The starting design is an antibody Fv modelled against a bacterial helix-turn-helix transcriptional regulator, where it sits across a partly helical surface that is hydrophobic in one area and acidic in another. Nothing here has been measured: all structures and effects on binding are computed predictions.

Target sequence: MKNRIQRELEKKGKTIYYLHQKIGGNRTMVYNVVKGFSRATGPQREKIAAFLEVPEDELFDENGMAKK

Starting design: VH: QVQLVQSGAEVKKPGSSVKVSCKASGGSILFLPISWVRQAPGQGLEWMGWILLMLDRTNYAQKFQGRVIITADESSNTAYMELNSLKSEDTAVYYCAKKERASGGGSSSSNYGGIGIWGQGTMVTVSS VL: DIVLTQTPLSLPVSLGDQASISCRSSQSLLNSNGWRYFHWYLQKPGQSPKLLIYKASNRASGVPDRFSGSGSGTDFTLKISRVEAEDLGVYFCSQDNFFKSTTFGAGTKLELK

This is the structural model for those sequences.
């Protein structure tokens, strides 16, 4: 099932690869964060939220994991 | 820690334009919005707009739509606000600003705690 | 557009007084997560604004615990339990929705009577 971050990417017509290109950092880490396999760092949460134009609290839980 | 340093005070005539710069250090301006807020003497704070350079996206307050142009340059890590067709009521201190990540533990440590990083302000005086 | 109405516009106090400042929003600021994107700032004379309270009730780093904020979607309150000289200045309420527009209240001047 797609989580909130994946649904927002779909709404913008953008891939995880495109997101990674815009926010920088390690490609595999960004993929895992978006898919909900890994915690996001503070900077990653900020940049992903900015890219999606969605408040960070709507995308990530208190542990930095992607919300459903 | 990010710091924002603005260009110096300006005196302008009505009908002219002003362009204020805002240079960031300690972090890139590419990834998060840079906002512009002004304050007329003795008055409150008035949001003008922001730029998110990563997406080449701007958002302007309706009052300034058509008169304000907010831009940014990644290589110099500097944002700019240009205000055209100046009037005496545009006399104000102009601030650039950005959100700061909230310090503290747990769920309250997210960064939408509001605008925590402000430039020192740039006085623009419009007089005949 | 969201309008923030601050009261009072001027609040004369003696040092040691309790102070209370209200801000009312024309629309509910409660998002789907229950977070309120509502903030308080203090601007001291000659200085840039400084964040005091974020998301209605959270103190920014370095803000003394005599400051507290509360709110109920449209009605927000800032309280200072014992006013000190360093607390004097103009207080602004504000709303913003992440990467959208920002609105400020007109300000409340906290000053010695």
């Amino acid at each position: 099932m797609k989580n909130r971050i994946q649904r927002e990417l779909e709404k913008k017509g953008k891939t995880i690869y495109y997101l990674h290109q815009k926010i920088g950092g390690n490609r595999t880490m960004v993929y895992n964060v978006v898919k909900g396999f890994s915690r996001a760092t503070g900077p990653q949460r900020e940049k992903i939220a900015a890219f999606l134009e969605v408040p960070e609290d709507e995308l990530f839980d208190e542990n930095g994991m992607a919300k459903k | 820690q990010v710091q924002l340093v603005q260009s110096g005070a300006e005196v302008k005539k009505p009908g002219s334009s002003v362009k204020v710069s805002c240079k960031a250090s300690g972090g890139s301006i590419l990834f998060l919005p840079i906002s512009w807020v002004r304050q007329a003497p003795g008055q409150g704070l008035e949001w003008m707009g922001w730029i998110l350079l990563m997406l080449d996206r701007t958002n302007y307050a309706q009052k300034f739509q058509g008169r304000v142009i907010i831009t940014a340059d990644e290589s110099s890590n500097t944002a700019y606000m240009e205000l055209n067709s100046l009037k005496s009521e545009d006399t104000a201190v102009y601030y650039c600003a950005k959100k700061e990540r909230a310090s503290g533990g747990g769920s309250s440590s997210s960064n939408y705690g509001g605008i925590g990083i402000w430039g020192q302000g740039t006085m623009v005086t419009v007089s005949s | 557009d969201i309008v923030l109405t601050q009261t009072p516009l001027s609040l004369p106090v003696s040092l040691g007084d309790q102070a209370s400042i209200s801000c009312r929003s024309s629309q509910s600021l409660l998002n789907s997560n229950g977070w309120r994107y509502f903030h308080w700032y203090l601007q001291k004379p000659g200085q840039s604004p400084k964040l005091l309270i974020y998301k209605a009730s959270n103190r920014a780093s370095g803000v003394p615990d005599r400051f507290s904020g509360s709110g109920s979607g449209t009605d927000f309150t800032l309280k200072i339990s014992r006013v000190e000289a360093e607390d004097l200045g103009v207080y602004f309420c504000s709303q913003d929705n992440f990467f959208k527009s920002t609105t400020f209240g007109a300000g409340t001047k906290l000053e010695l009577k």

Numbering is sequential along each chain. Antibody residues are marked VH or VL, and unmarked residues belong to the target.

At the start, VH M54 lies against K22, I23, A50 and F51, flanked by VH F31 on I23 and K47 and by VH L55 on F51. VL F99 covers A49, A50 and E53, while VL F98 and VL Y37 meet P55. Salt bridges join VH R57 to E53, VH R101 to E46 and E56, and VL K55 to D57. VH Y112 hydrogen-bonds to the backbone of E56 and D57.

The first mutant changes W to N at position 35 of VL, and the takeaway is that predicted binding holds about steady. Tryptophan rests against D57; asparagine keeps that contact and adds a hydrogen bond, and VL Y37 also gains one to D57. The polar gains may offset the loss of the large ring. The mutation is not kept.

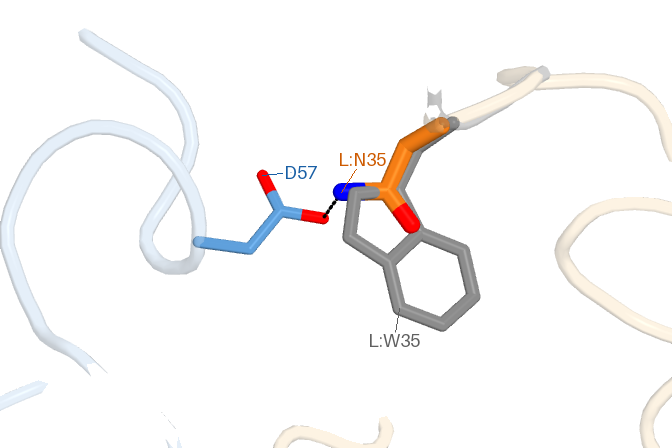
W to N at position 35 of VL beside D57, with the old side chain gray, the new one orange and target residues blue. The close-ups each come from a single predicted structure, whose polar contacts are dashed; the text follows the consensus of the predictions, so the two can differ.

Against this target, the mutant with M to F at position 54 of VH is predicted to bind better than the starting design. Methionine touches K22, I23, A50 and F51, whereas phenylalanine settles on A50 and F51 in a shifted pose. VH F31 moves off I23 and gains E46 and A50, and VH L55 reaches E53. A rigid aromatic ring may suit this hydrophobic patch better than a flexible chain, although its effect cannot be separated from the shift. This becomes the best design so far.

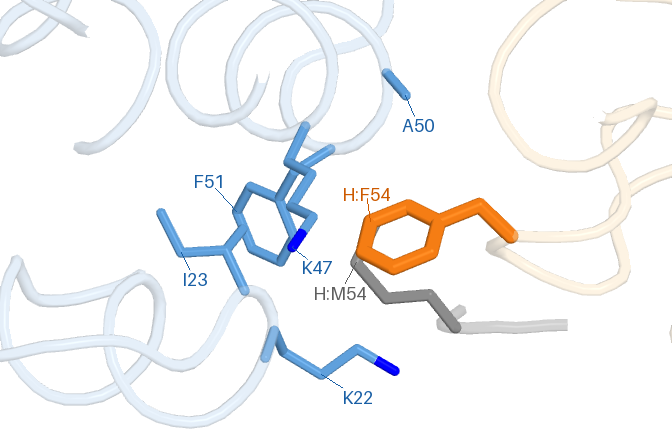
M to F at position 54 of VH, with K22, I23, K47, A50 and F51.

Engineered into that design, F to L at position 99 of VL greatly loosens modelled binding. In the shifted pose, phenylalanine spans E53, V54 and P55, but leucine reaches only E53. Hydrophobic character alone seems insufficient without the breadth of the ring, and phenylalanine stays.

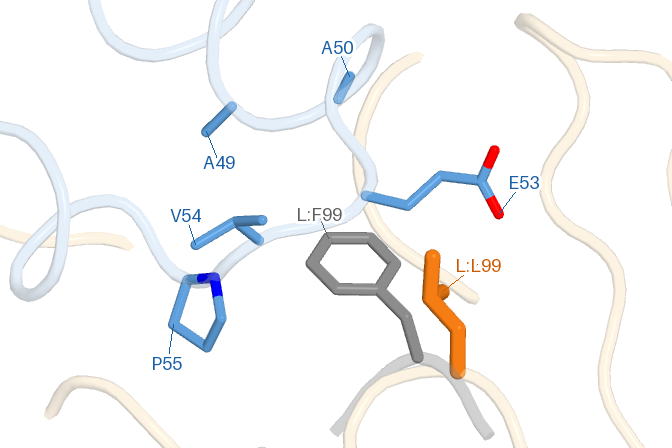
F to L at position 99 of VL, with A49, A50, E53, V54 and P55.

For L to I at position 52 of VH, computed binding deteriorates sharply against the best design so far. Leucine only grazes A50 and E53, and isoleucine has no persistent contact. Branching nearer the backbone may disturb the loop, but the contacts do not explain so large a loss.

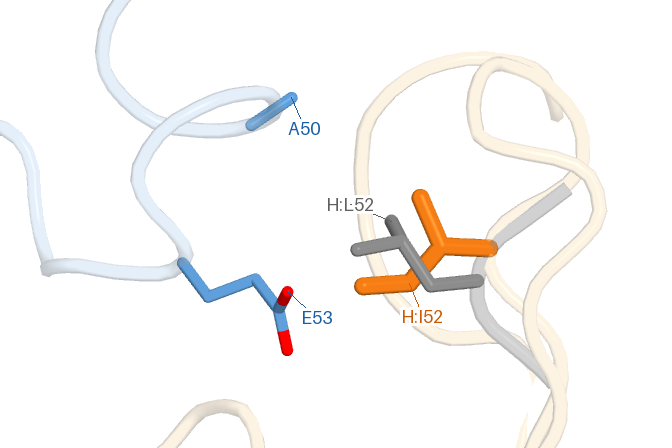
L to I at position 52 of VH, with A50 and E53.

W to N at position 35 of VL, now tried alongside VH F54, is expected to leave binding much as it is. Here tryptophan lies against P55 and E58, while asparagine only brushes D57 and E58. A hydrogen bond gained between VL N31 and E58 may compensate. Tryptophan is again retained.

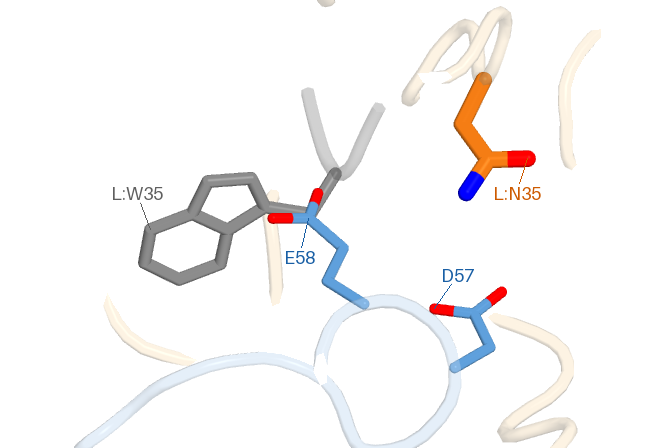
W to N at position 35 of VL near D57 and E58, with the old binder laid onto the new pose.

The mutant with F to K at position 99 of VL is compared with the best design so far, and its predicted binding is judged worse. Lysine keeps contact with E53 but forms no salt bridge to it, and gives up V54 and P55. As with leucine, the likely cost is lost coverage of this nonpolar stretch.

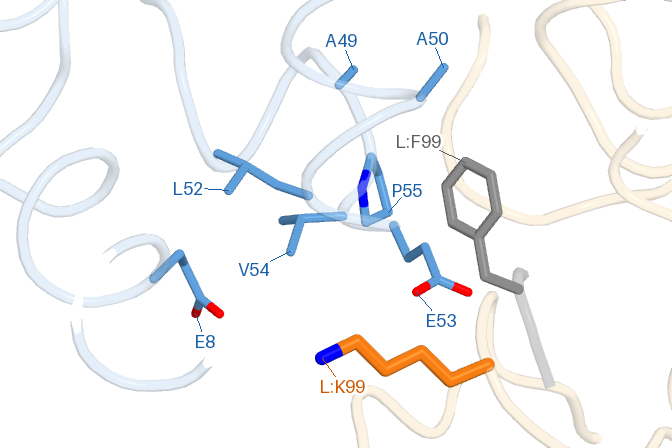
F to K at position 99 of VL, with target residues including E53, V54 and P55.

The takeaway for G to P at position 105 of VH is that predicted binding improves. Glycine skims R45 and the target loop from D61 to G64, whereas proline sits against R45, E62 and N63. Its ring adds contact surface and may also stiffen a CDR-H3 rich in glycine and serine. Meanwhile, VH R101 loses its salt bridge to E56 but also its proximity to the like-charged R45. The mutation is carried forward with VH F54.

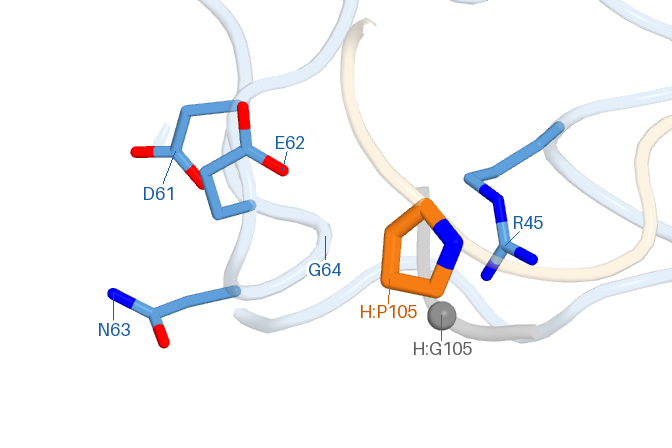
G to P at position 105 of VH, with R45 and D61 through G64.

With S to V at position 110 of VH, the mutant is modelled as a worse binder than the best design so far. Serine has no lasting contact, while valine touches E56. However, VH P105 loses N63, and VH R101 is again near R45 and bridged to E56. The new contact may come at the price of a less favorable loop arrangement.

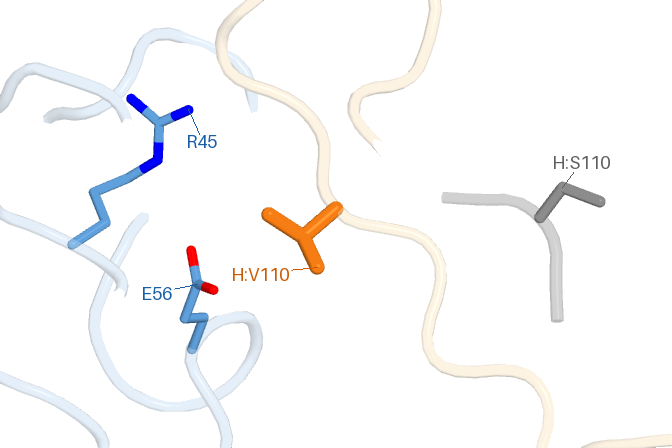
S to V at position 110 of VH near R45 and E56, with the old binder laid onto the new pose.

Introduced into the best design so far, N to Y at position 97 of VL roughly preserves predicted binding. Neither side chain engages the target consistently, which probably explains why so large a change in size is tolerated. The mutation is not adopted.

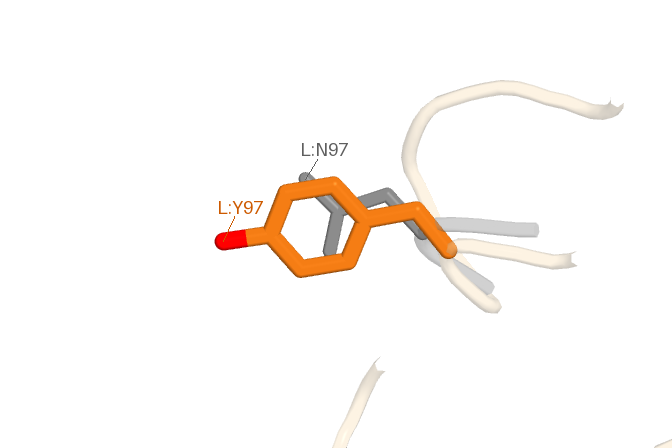
N to Y at position 97 of VL, with no target residue close enough to be drawn.

With G to N at position 106 of VH, computed binding deteriorates. The glycine backbone hydrogen-bonds to the backbone of D61, and asparagine loses this bond without forming a stable replacement. Having no side chain probably allows the close approach or backbone conformation that the bond requires.

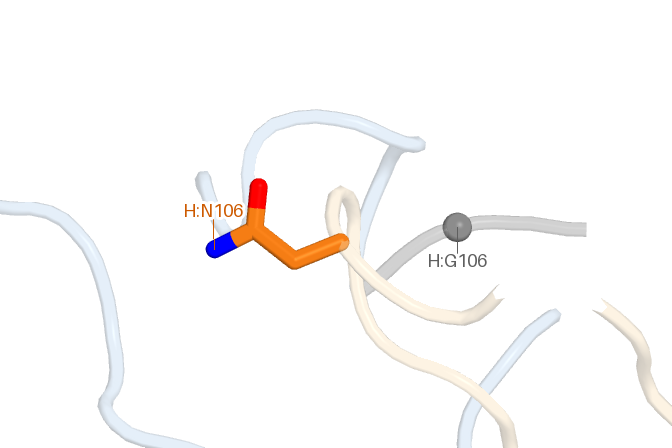
G to N at position 106 of VH, with the old binder laid onto the new pose and no target residue near enough to draw.

F to D at position 31 of VH is expected to weaken binding greatly. Phenylalanine lies across E46, K47 and A50. Aspartate still touches K47, but leaves A50 and puts a negative charge near E46, while VH F54 loses F51. Charge repulsion and disrupted hydrophobic packing probably both contribute.

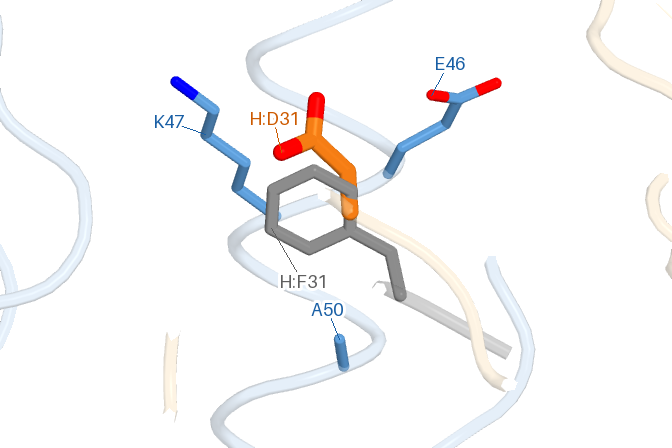
F to D at position 31 of VH, with E46, K47 and A50.

Set against the best design so far, the mutant with L to T at position 55 of VH is judged about equivalent in predicted binding. Leucine rests on F51 and E53, whereas threonine makes only glancing contact with them and with A50. This packing appears dispensable, but with no gain from the change, leucine stays.

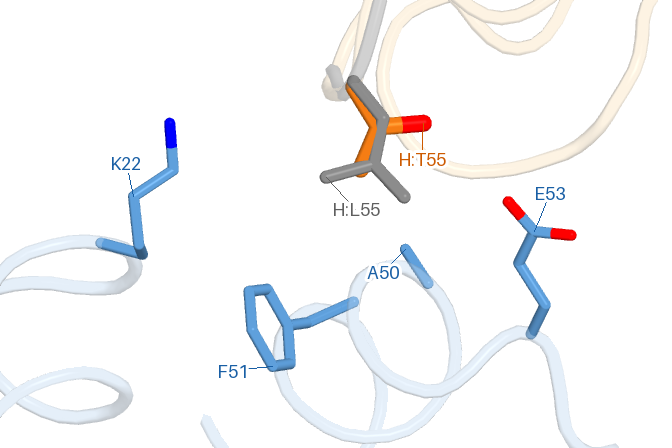
L to T at position 55 of VH, with K22, A50, F51 and E53.

For F to L at position 98 of VL, the upshot is that modelled binding deteriorates. Both side chains touch P55, so their contacts do not explain the difference. Aromatic faces often stack favorably on proline rings, an interaction that leucine may be unable to match.

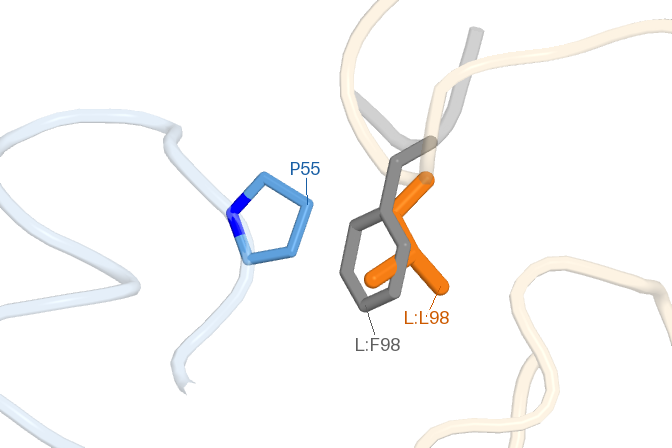
F to L at position 98 of VL, with P55.

The mutant with F to W at position 98 of VL is predicted to be a worse binder than the best design so far. Tryptophan keeps P55, adds E53 and V54, and hydrogen-bonds to the E53 backbone, so the added contacts do not account for the outcome. With both leucine and tryptophan here, VH R101 is back near R45 and E56. Phenylalanine may simply be the shape that fits without disturbing the rest of the interface.

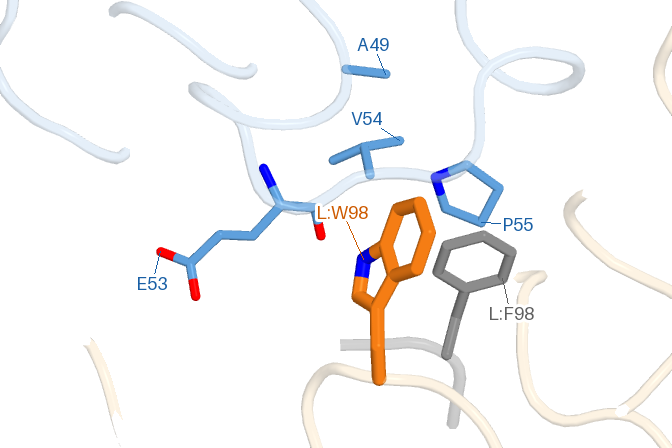
F to W at position 98 of VL, with A49, E53, V54 and P55.

Built into the best design so far, Y to N at position 112 of VH loosens predicted binding. Tyrosine lies along E56 and D57 and hydrogen-bonds to the E56 backbone. Asparagine holds none of these contacts, presumably because it is too short to bring its polar group within reach.

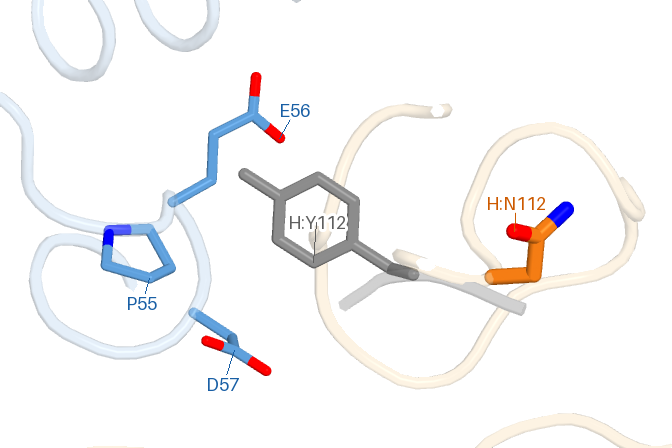
Y to N at position 112 of VH, with P55, E56 and D57.

On changing R to L at position 101 of VH, computed binding falls far below that of the best design so far. Arginine lies against E46 and forms a salt bridge with it, while leucine scarcely reaches E46 or E56. VH P105 also loses N63, and VL F98 loses P55, suggesting that the charge pair helps seat both chains.

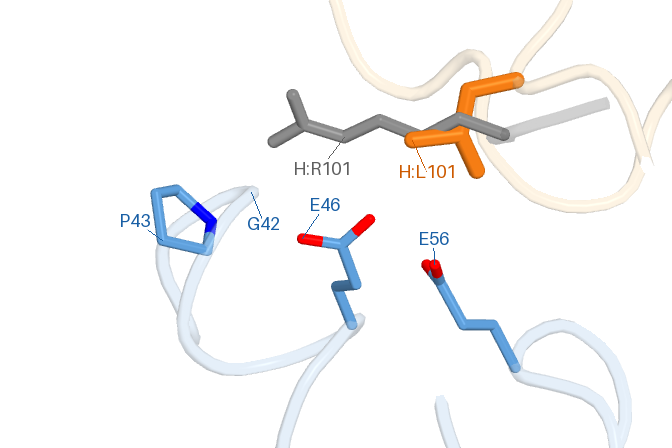
R to L at position 101 of VH, with G42, P43, E46 and E56.

F to L at position 54 of VH is expected to weaken binding substantially. In the best design so far, phenylalanine reaches K22 and I23 as well as A50 and F51, but leucine retains only A50 and F51. Since methionine also fares worse than phenylalanine, the patch appears to favor an aromatic ring over other nonpolar shapes.

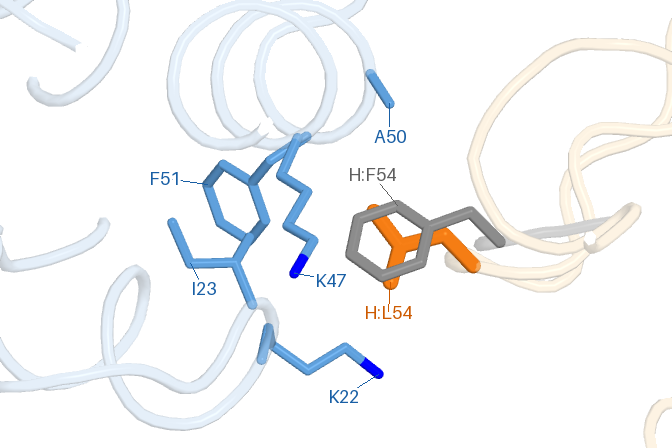
F to L at position 54 of VH, with K22, I23, K47, A50 and F51.

The best design overall combines M to F at position 54 with G to P at position 105, both in VH, and leaves VL unchanged. It is predicted to bind far better than the starting design, and its interface is modelled with confidence.

Final design: VH: QVQLVQSGAEVKKPGSSVKVSCKASGGSILFLPISWVRQAPGQGLEWMGWILLFLDRTNYAQKFQGRVIITADESSNTAYMELNSLKSEDTAVYYCAKKERASGPGSSSSNYGGIGIWGQGTMVTVSS VL: DIVLTQTPLSLPVSLGDQASISCRSSQSLLNSNGWRYFHWYLQKPGQSPKLLIYKASNRASGVPDRFSGSGSGTDFTLKISRVEAEDLGVYFCSQDNFFKSTTFGAGTKLELK

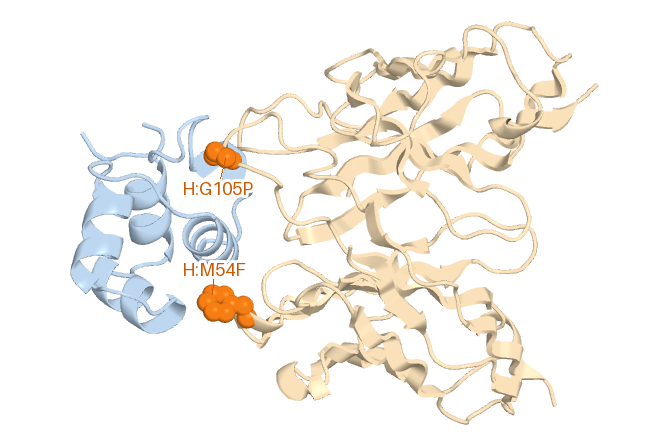
The whole final complex, with the target pale blue, the binder pale orange and the side chains that differ from the start as orange spheres.

For this target, the predictions favor aromatic coverage of the nonpolar surfaces around A50, F51 and P55. Phenylalanine fares best among the residues tried at VH positions 31 and 54 and VL positions 98 and 99, and leucine is strongly preferred to isoleucine at VH position 52. In CDR-H3, they favor VH R101 to pair with E46, VH P105 to rest against R45, E62 and N63, VH G106 to bond with the D61 backbone, and VH Y112 to reach E56. VH R57 and VL K55 supply further salt bridges to E53 and D57, although no mutant tests them. VL positions 35 and 97 and VH position 55 tolerate the replacements tried.

The predictions disfavor replacing the central rings with aliphatic or charged side chains, placing an acid beside E46, or removing the positive charge that pairs with it. They also disfavor added bulk at VH positions 106 and 110 and VL position 98, even where the larger side chain touches more of the target.